Substitutions in an antibody Fv against a DUF424 family protein

The target is a DUF424 family protein from a Candidatus Woesearchaeota archaeon: MISIKFHENVVACCDNELIGKTFEEEKLFLNISKRFYEGELFDEEKVIKVLSEANNLSLVGEKIIGLALKEGFINEEDVIRVQGVPHAQIYICE

The starting binder is an antibody Fv: VH: QVQLVESGGGLVKPGGSLRLSCAASGFTFSEYYMTWIRQAPGQGLEWVSYINIDGKRIYYADSVKGRFTISRDNAKNSLFLQMNSLRVEDTAVYYCARIEDFGAFDVWGQGTTVTVSS VL: DIQMTQSPSSLSASVGDRVTITCRASQSIRLYLNWYQQKPGKAPKLLIYAASILESGVPSRFSGSGSGTDFTLTISSLQPEDFATYYCQQSFNLSSLTFGQGTRLEIK

On the target, the site includes a stretch of strand and loop from T22 to S33, which offers acidic E24, hydrophobic L28 and F29, and backbone groups available for hydrogen bonds. Helical R35, F36 and Y37 follow, while I80, H87 and Q89 contribute from strands later in the sequence. Residues are numbered sequentially along each chain, not by an antibody numbering scheme.

All structures here are computer models, and every effect on binding is predicted from them rather than measured. Each round alters the running best, which at first is the starting binder.

Round 1. Is binding gained or reduced with heavy-chain R57Y? Prediction: Neither; it is about unchanged. In CDR-H2, arginine lies against target E24 and forms a salt bridge with it. Tyrosine keeps the packing without the charge, which suggests that this salt bridge is dispensable. The starting binder remains the running best.

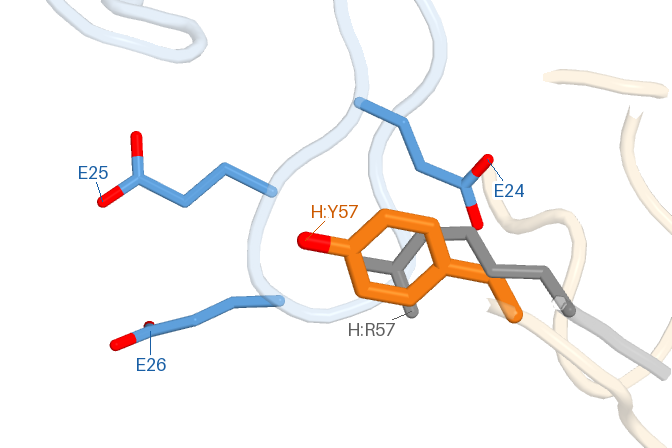
Heavy-chain R57Y near target E24, E25 and E26, with the old side chain in gray, the new one in orange and target residues in blue. Throughout, dashed lines are the polar contacts of just the one model drawn; the text follows the consensus of the predictions, so the two can differ.

Round 2. Could you tell me whether heavy-chain D101H improves affinity for the target? Prediction: No, the expected affinity is steady. The CDR-H3 aspartate rests against target S33 and R35, with a hydrogen bond to the first and a salt bridge to the second. Histidine exchanges these for contact with target F36, while light-chain S52 meets target Y91. The new packing may offset the lost polar bonds. The substitution is not kept.

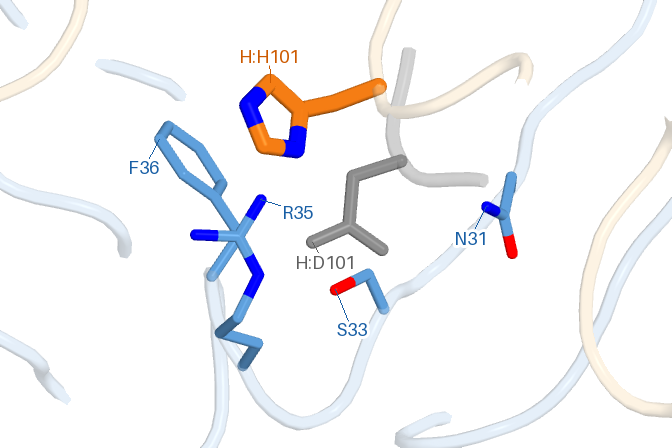
Heavy-chain D101H with target N31, S33, R35 and F36.

Round 3. Is this binder improved by light-chain L94Q? Prediction: It appears not; modelled binding worsens. Leucine in CDR-L3 touches target E24, L28 and F29, and its backbone hydrogen-bonds to that of target K27. The glutamine variant cannot be placed reliably, so its contacts are unknown, but a polar amide may suit this largely hydrophobic patch poorly. Leucine stays.

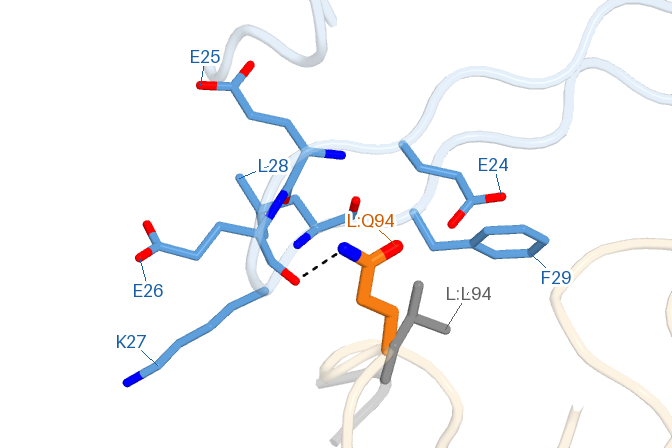
Light-chain L94Q beside the target stretch from E24 to F29.

Round 4. Rank light-chain S52V/S95T against the running best: which binds more strongly? Prediction: Neither; they look equivalent. Light-chain S52 in CDR-L2 only grazes target N9 and N56, and S95 in CDR-L3 only grazes target K27. Valine now packs against target Y91 and threonine against K27, but light-chain F92 loses target L28. These changes may cancel, and neither substitution is carried forward.

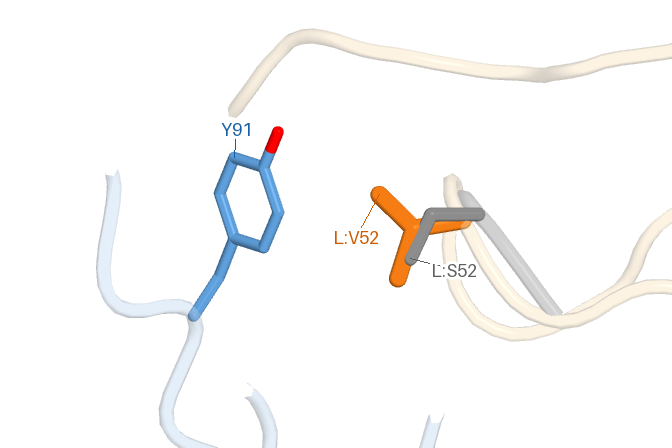
Light-chain S52V near target Y91, with the old binder laid onto the new pose.

Round 5. Would light-chain L31D make the Fv bind any differently from the running best? Prediction: Yes, it is expected to bind more strongly. Leucine in CDR-L1 rests on target Q89. Aspartate keeps that contact and adds a hydrogen bond to target S58, so a small polar side chain plausibly suits these polar neighbours better. Elsewhere, heavy-chain F102 gains a backbone hydrogen bond to target N31 and packing with S33 and Y37, while heavy-chain Y33 stops packing against target E24. This variant becomes the running best.

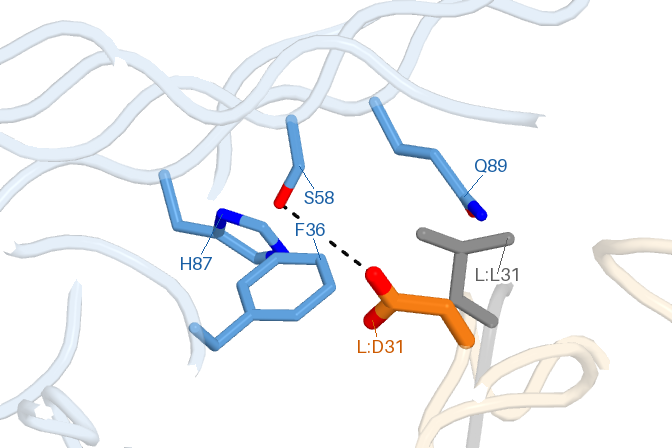
Light-chain L31D with target F36, S58, H87 and Q89.

Round 6. Does heavy-chain E100Q with light-chain F92H/N93H/L94F undermine what the running best does well? Prediction: No, it builds on it, with better computed binding. In CDR-H3, glutamate skims target N31 and R35, and glutamine skims only R35. In CDR-L3, H92 keeps target L28 but gives up I80 and a backbone hydrogen bond with F29. Light-chain H93 still lies against target K27, and F94 preserves leucine's backbone bond to target K27 and its contact with F29.

Heavy-chain Y33 regains its packing with target E24, and heavy-chain R57 bonds to the backbone of target E26. Light-chain R30 moves its hydrogen bond from the backbone of target D78 to that of F29, and light-chain D31 loses its bond to target S58. No single substitution can be credited, and all four enter the running best.

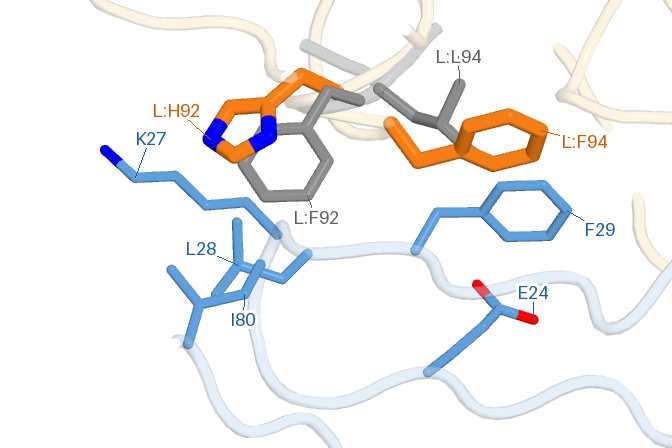
Light-chain F92H/L94F with target E24, K27, L28, F29 and I80.

Round 7. Is binding gained or reduced with heavy-chain Y50K/F102Y and light-chain Y32S/I53L? Prediction: Greatly reduced. In the running best, heavy-chain Y50 hydrogen-bonds to target E24, and heavy-chain F102 nestles against target S33, F36 and Y37. Light-chain Y32 engages target F29 and the N31 backbone, while light-chain I53 touches target H7 and F36. The variant has no dependable pose, so the loss cannot be traced to any one of these contacts. All four substitutions are dropped.

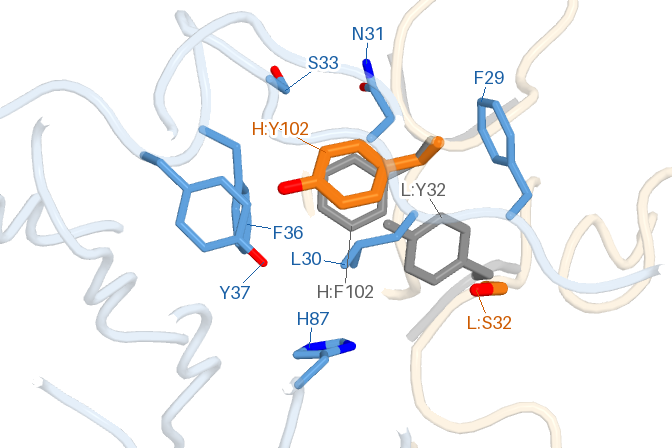
Heavy-chain F102Y and light-chain Y32S near target F29, N31, F36 and Y37, with the variant laid onto the earlier design's pose.

Round 8. Can you say whether light-chain S95M improves affinity? Prediction: No, computed affinity drops sharply. This CDR-L3 serine sits against target K27 in the running best, and with methionine no convincing bound arrangement emerges. Threonine is tolerated in round 4, so the trouble may be the length of methionine in a confined spot. Serine stays.

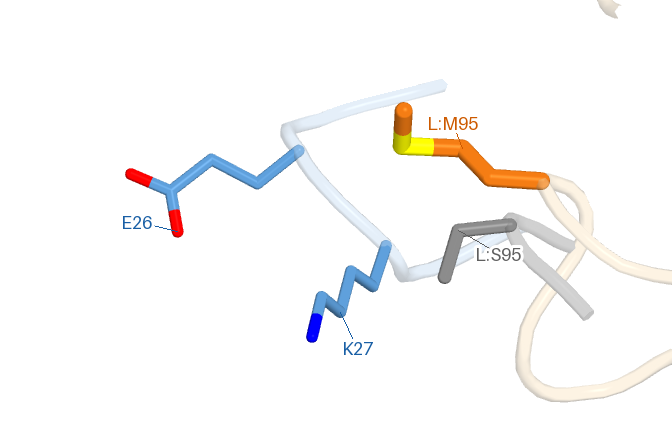
Light-chain S95M beside target E26 and K27.

Round 9. Is this binder improved by light-chain Y32F? Prediction: It appears not; modelled binding is far worse. The CDR-L1 tyrosine leans on target F29 and hydrogen-bonds to the backbone of N31. Phenylalanine, lacking the hydroxyl, lies against target H87 instead. Heavy-chain F102 loses its contacts with target N31 and S33, and light-chain R30 returns from the backbone of target F29 to that of D78. The hydroxyl probably helps seat this part of the interface, and tyrosine is retained.

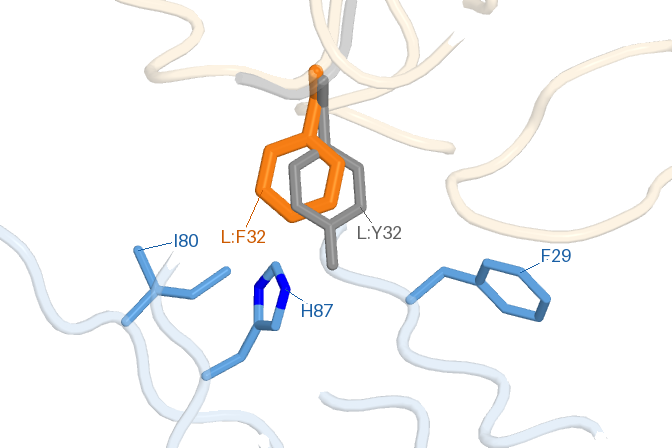
Light-chain Y32F with target F29, I80 and H87, the old binder laid onto the new pose.

Round 10. Rank heavy-chain Q100R/F102S with light-chain I53L/F94R against the running best: which binds more strongly? Prediction: The running best, by a wide margin. The variant removes the rings of heavy-chain F102 and light-chain F94, which meet target F36 and F29 respectively. It also puts arginine near the positive target R35 and reshapes the side chain touching target H7 and F36. Lost packing or charge repulsion could be responsible, but there is no reliable pose to distinguish them. Nothing is kept.

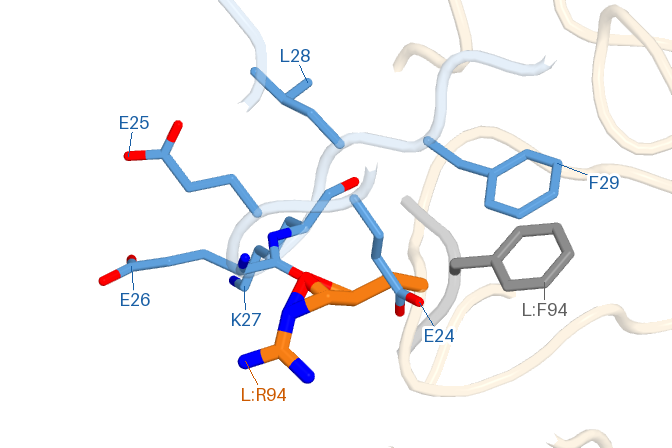
Light-chain F94R beside the target stretch from E24 to F29.

Round 11. Would heavy-chain Y50R with light-chain H92F change how the Fv binds? Prediction: Yes, it is expected to bind more strongly. In CDR-H2, arginine replaces a hydrogen bond to target E24 with a salt bridge. In CDR-L3, the restored phenylalanine spans target L28 and I80, where histidine reaches only L28. Both the charge pairing and the hydrophobic coverage could help, and their effects are not separated.

Heavy-chain R57 gives up its salt bridge to target E24 and its bond to the E26 backbone. Heavy-chain F102 loses its bond to target N31, while heavy-chain D101 gains packing with target R35. Light-chain R30 and Y32 gain hydrogen bonds to the target's D78 backbone and H87 respectively. Both substitutions join the running best.

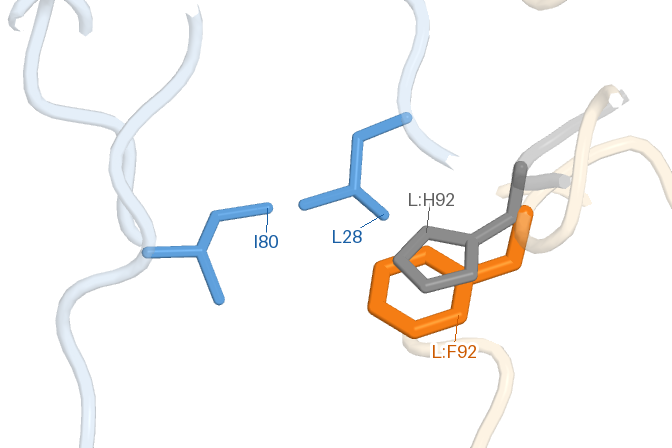
Light-chain H92F with target L28 and I80.

Round 12. Does heavy-chain R50K/R57F with light-chain D31S/Y32R undermine what the running best does well? Prediction: Yes, it severely undermines modelled binding. Beforehand, both heavy-chain arginines contact target E24, light-chain D31 touches target Q89, and light-chain Y32 packs and hydrogen-bonds with target H87. The variant cannot be positioned with confidence. Losing the tyrosine is a plausible cause given round 9, though the other substitutions may contribute. The running best stands.

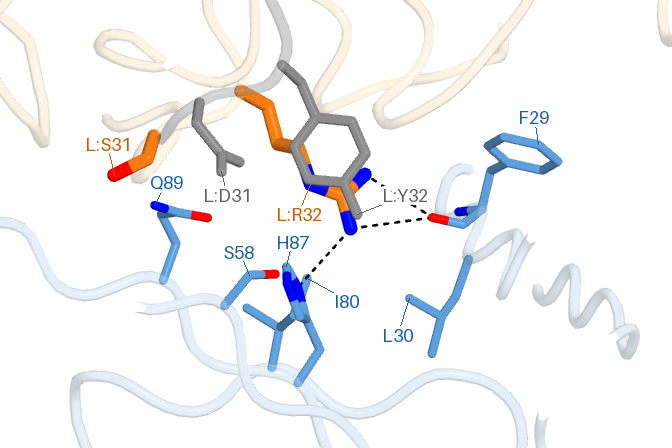
Light-chain D31S/Y32R with target F29, S58, H87 and Q89.

Round 13. Is binding gained or reduced with light-chain D31V/F92K? Prediction: Reduced by a large amount. Valine still touches target Q89, while lysine keeps target L28 but loses I80. Across the interface, heavy-chain D101 shifts its packing from target S33 and R35 to F36, and heavy-chain Y59 loses its bond to the target E26 backbone. Heavy-chain I99 meets target F29, and heavy-chain R98 approaches the like-charged target R35. A charged lysine probably suits the hydrophobic patch poorly, but valine may share the blame. Neither is kept.

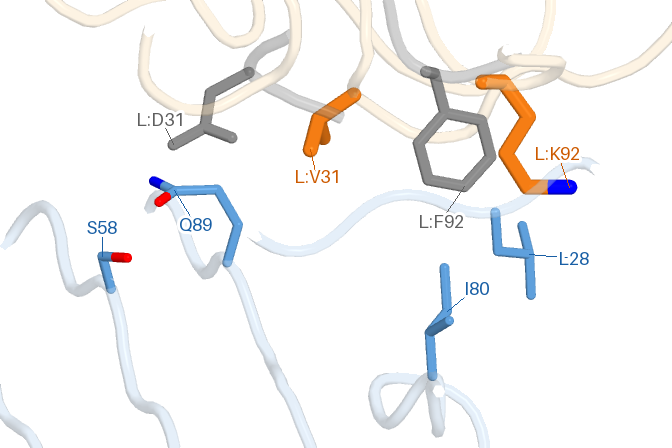
Light-chain D31V/F92K with target L28, S58, I80 and Q89.

Round 14. Could you tell me whether heavy-chain D101E improves affinity? Prediction: No, the expected affinity falls steeply. Glutamate keeps the hydrogen bond to target S33 and the salt bridge to R35, and packs with F36 in place of R35, but the pose shifts. Heavy-chain Y59 loses its bond to the target E26 backbone, and light-chain D31 and Y32 lose packing with target Q89 and H87. Heavy-chain R98 again nears target R35.

New bonds from heavy-chain D106 to target R35 and from light-chain R30 to the target E77 backbone apparently do not compensate. Since histidine is tolerated in round 2, on an earlier design, the likely problem is holding the same partners with a longer side chain, more than bulk itself. Aspartate stays.

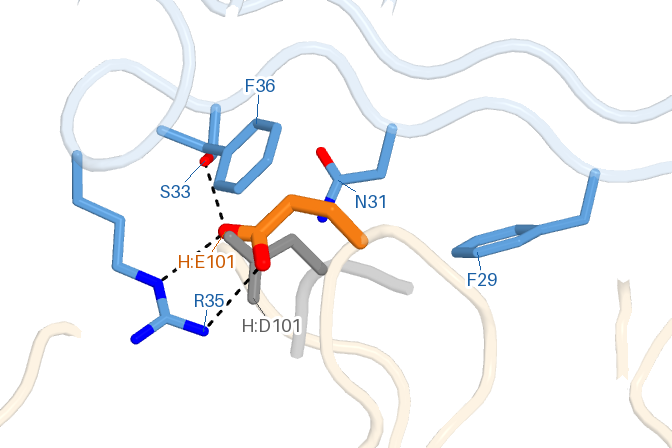
Heavy-chain D101E with target S33, R35 and F36.

Round 15. Is this binder improved by light-chain F92V? Prediction: It appears not; computed binding is much weaker. Valine makes a backbone hydrogen bond with target F29 but loses the ring's contacts with L28 and I80, probably because it is too short. Heavy-chain Y33 and D101 lose packing with target E24 and R35, and light-chain R30 loses its bond to the target D78 backbone. Heavy-chain F102 gains the same contacts as in round 5, so those alone do not ensure an improvement. Phenylalanine is retained.

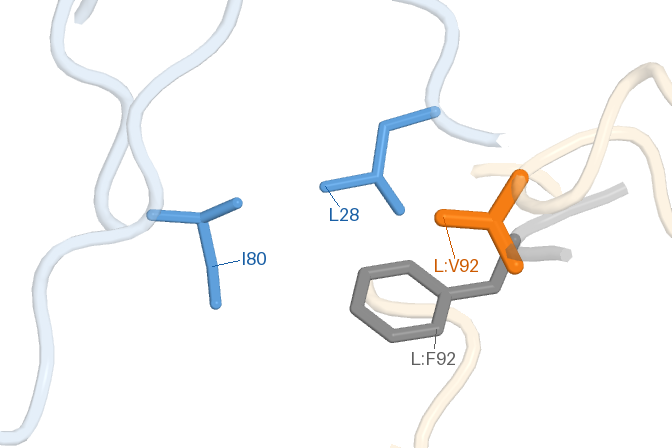
Light-chain F92V with target L28 and I80.

The overall best is the design from round 11, which carries heavy-chain Y50R/E100Q and light-chain L31D/N93H/L94F. It is predicted to bind far better than the starting binder, and its interface is modelled with confidence.

Its sequence is: VH: QVQLVESGGGLVKPGGSLRLSCAASGFTFSEYYMTWIRQAPGQGLEWVSRINIDGKRIYYADSVKGRFTISRDNAKNSLFLQMNSLRVEDTAVYYCARIQDFGAFDVWGQGTTVTVSS VL: DIQMTQSPSSLSASVGDRVTITCRASQSIRDYLNWYQQKPGKAPKLLIYAASILESGVPSRFSGSGSGTDFTLTISSLQPEDFATYYCQQSFHFSSLTFGQGTRLEIK

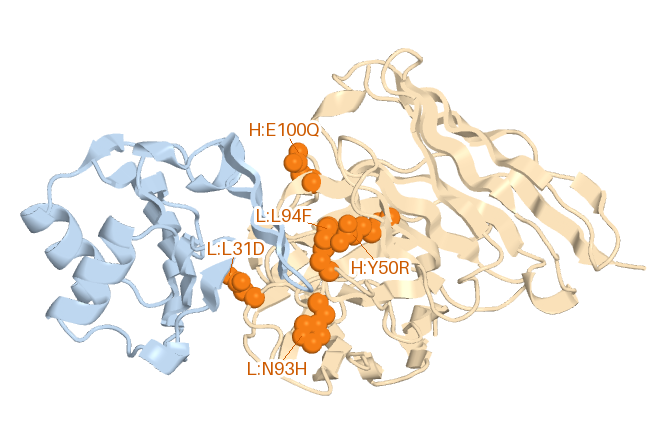
The final complex, with the target in pale blue, the binder in pale orange and side chains that differ from the start as orange spheres.

Against this target, the predictions favor aromatic packing from the light chain, with F92 across target L28 and I80, and Y32 offering both a ring and a hydroxyl near target H87. At light-chain position 94 they favor a hydrophobic side chain, leucine or phenylalanine, on target F29, with its backbone paired to target K27. Aspartate is preferred to leucine at light-chain position 31, beside target Q89. This is the only gain isolated to one substitution, although its hydrogen bond to target S58 does not persist.

On the heavy chain, the favored design meets target E24 with Y33 and a positive R50, though the arginine's benefit is seen only together with light-chain H92F. Heavy-chain D101 pairs with target S33 and R35, and heavy-chain F102 covers target F36. Tyrosine at heavy-chain position 57 and histidine at 101 are each tolerated in the starting binder, so not every salt bridge appears essential.

The predictions argue against glutamate at heavy-chain position 101. On the light chain, they argue against removing the Y32 hydroxyl, shrinking F92 to valine, or placing glutamine at 94 or methionine at 95. Positive side chains at light-chain positions 32, 92 and 94 also look best avoided, although that evidence comes only from combined substitutions.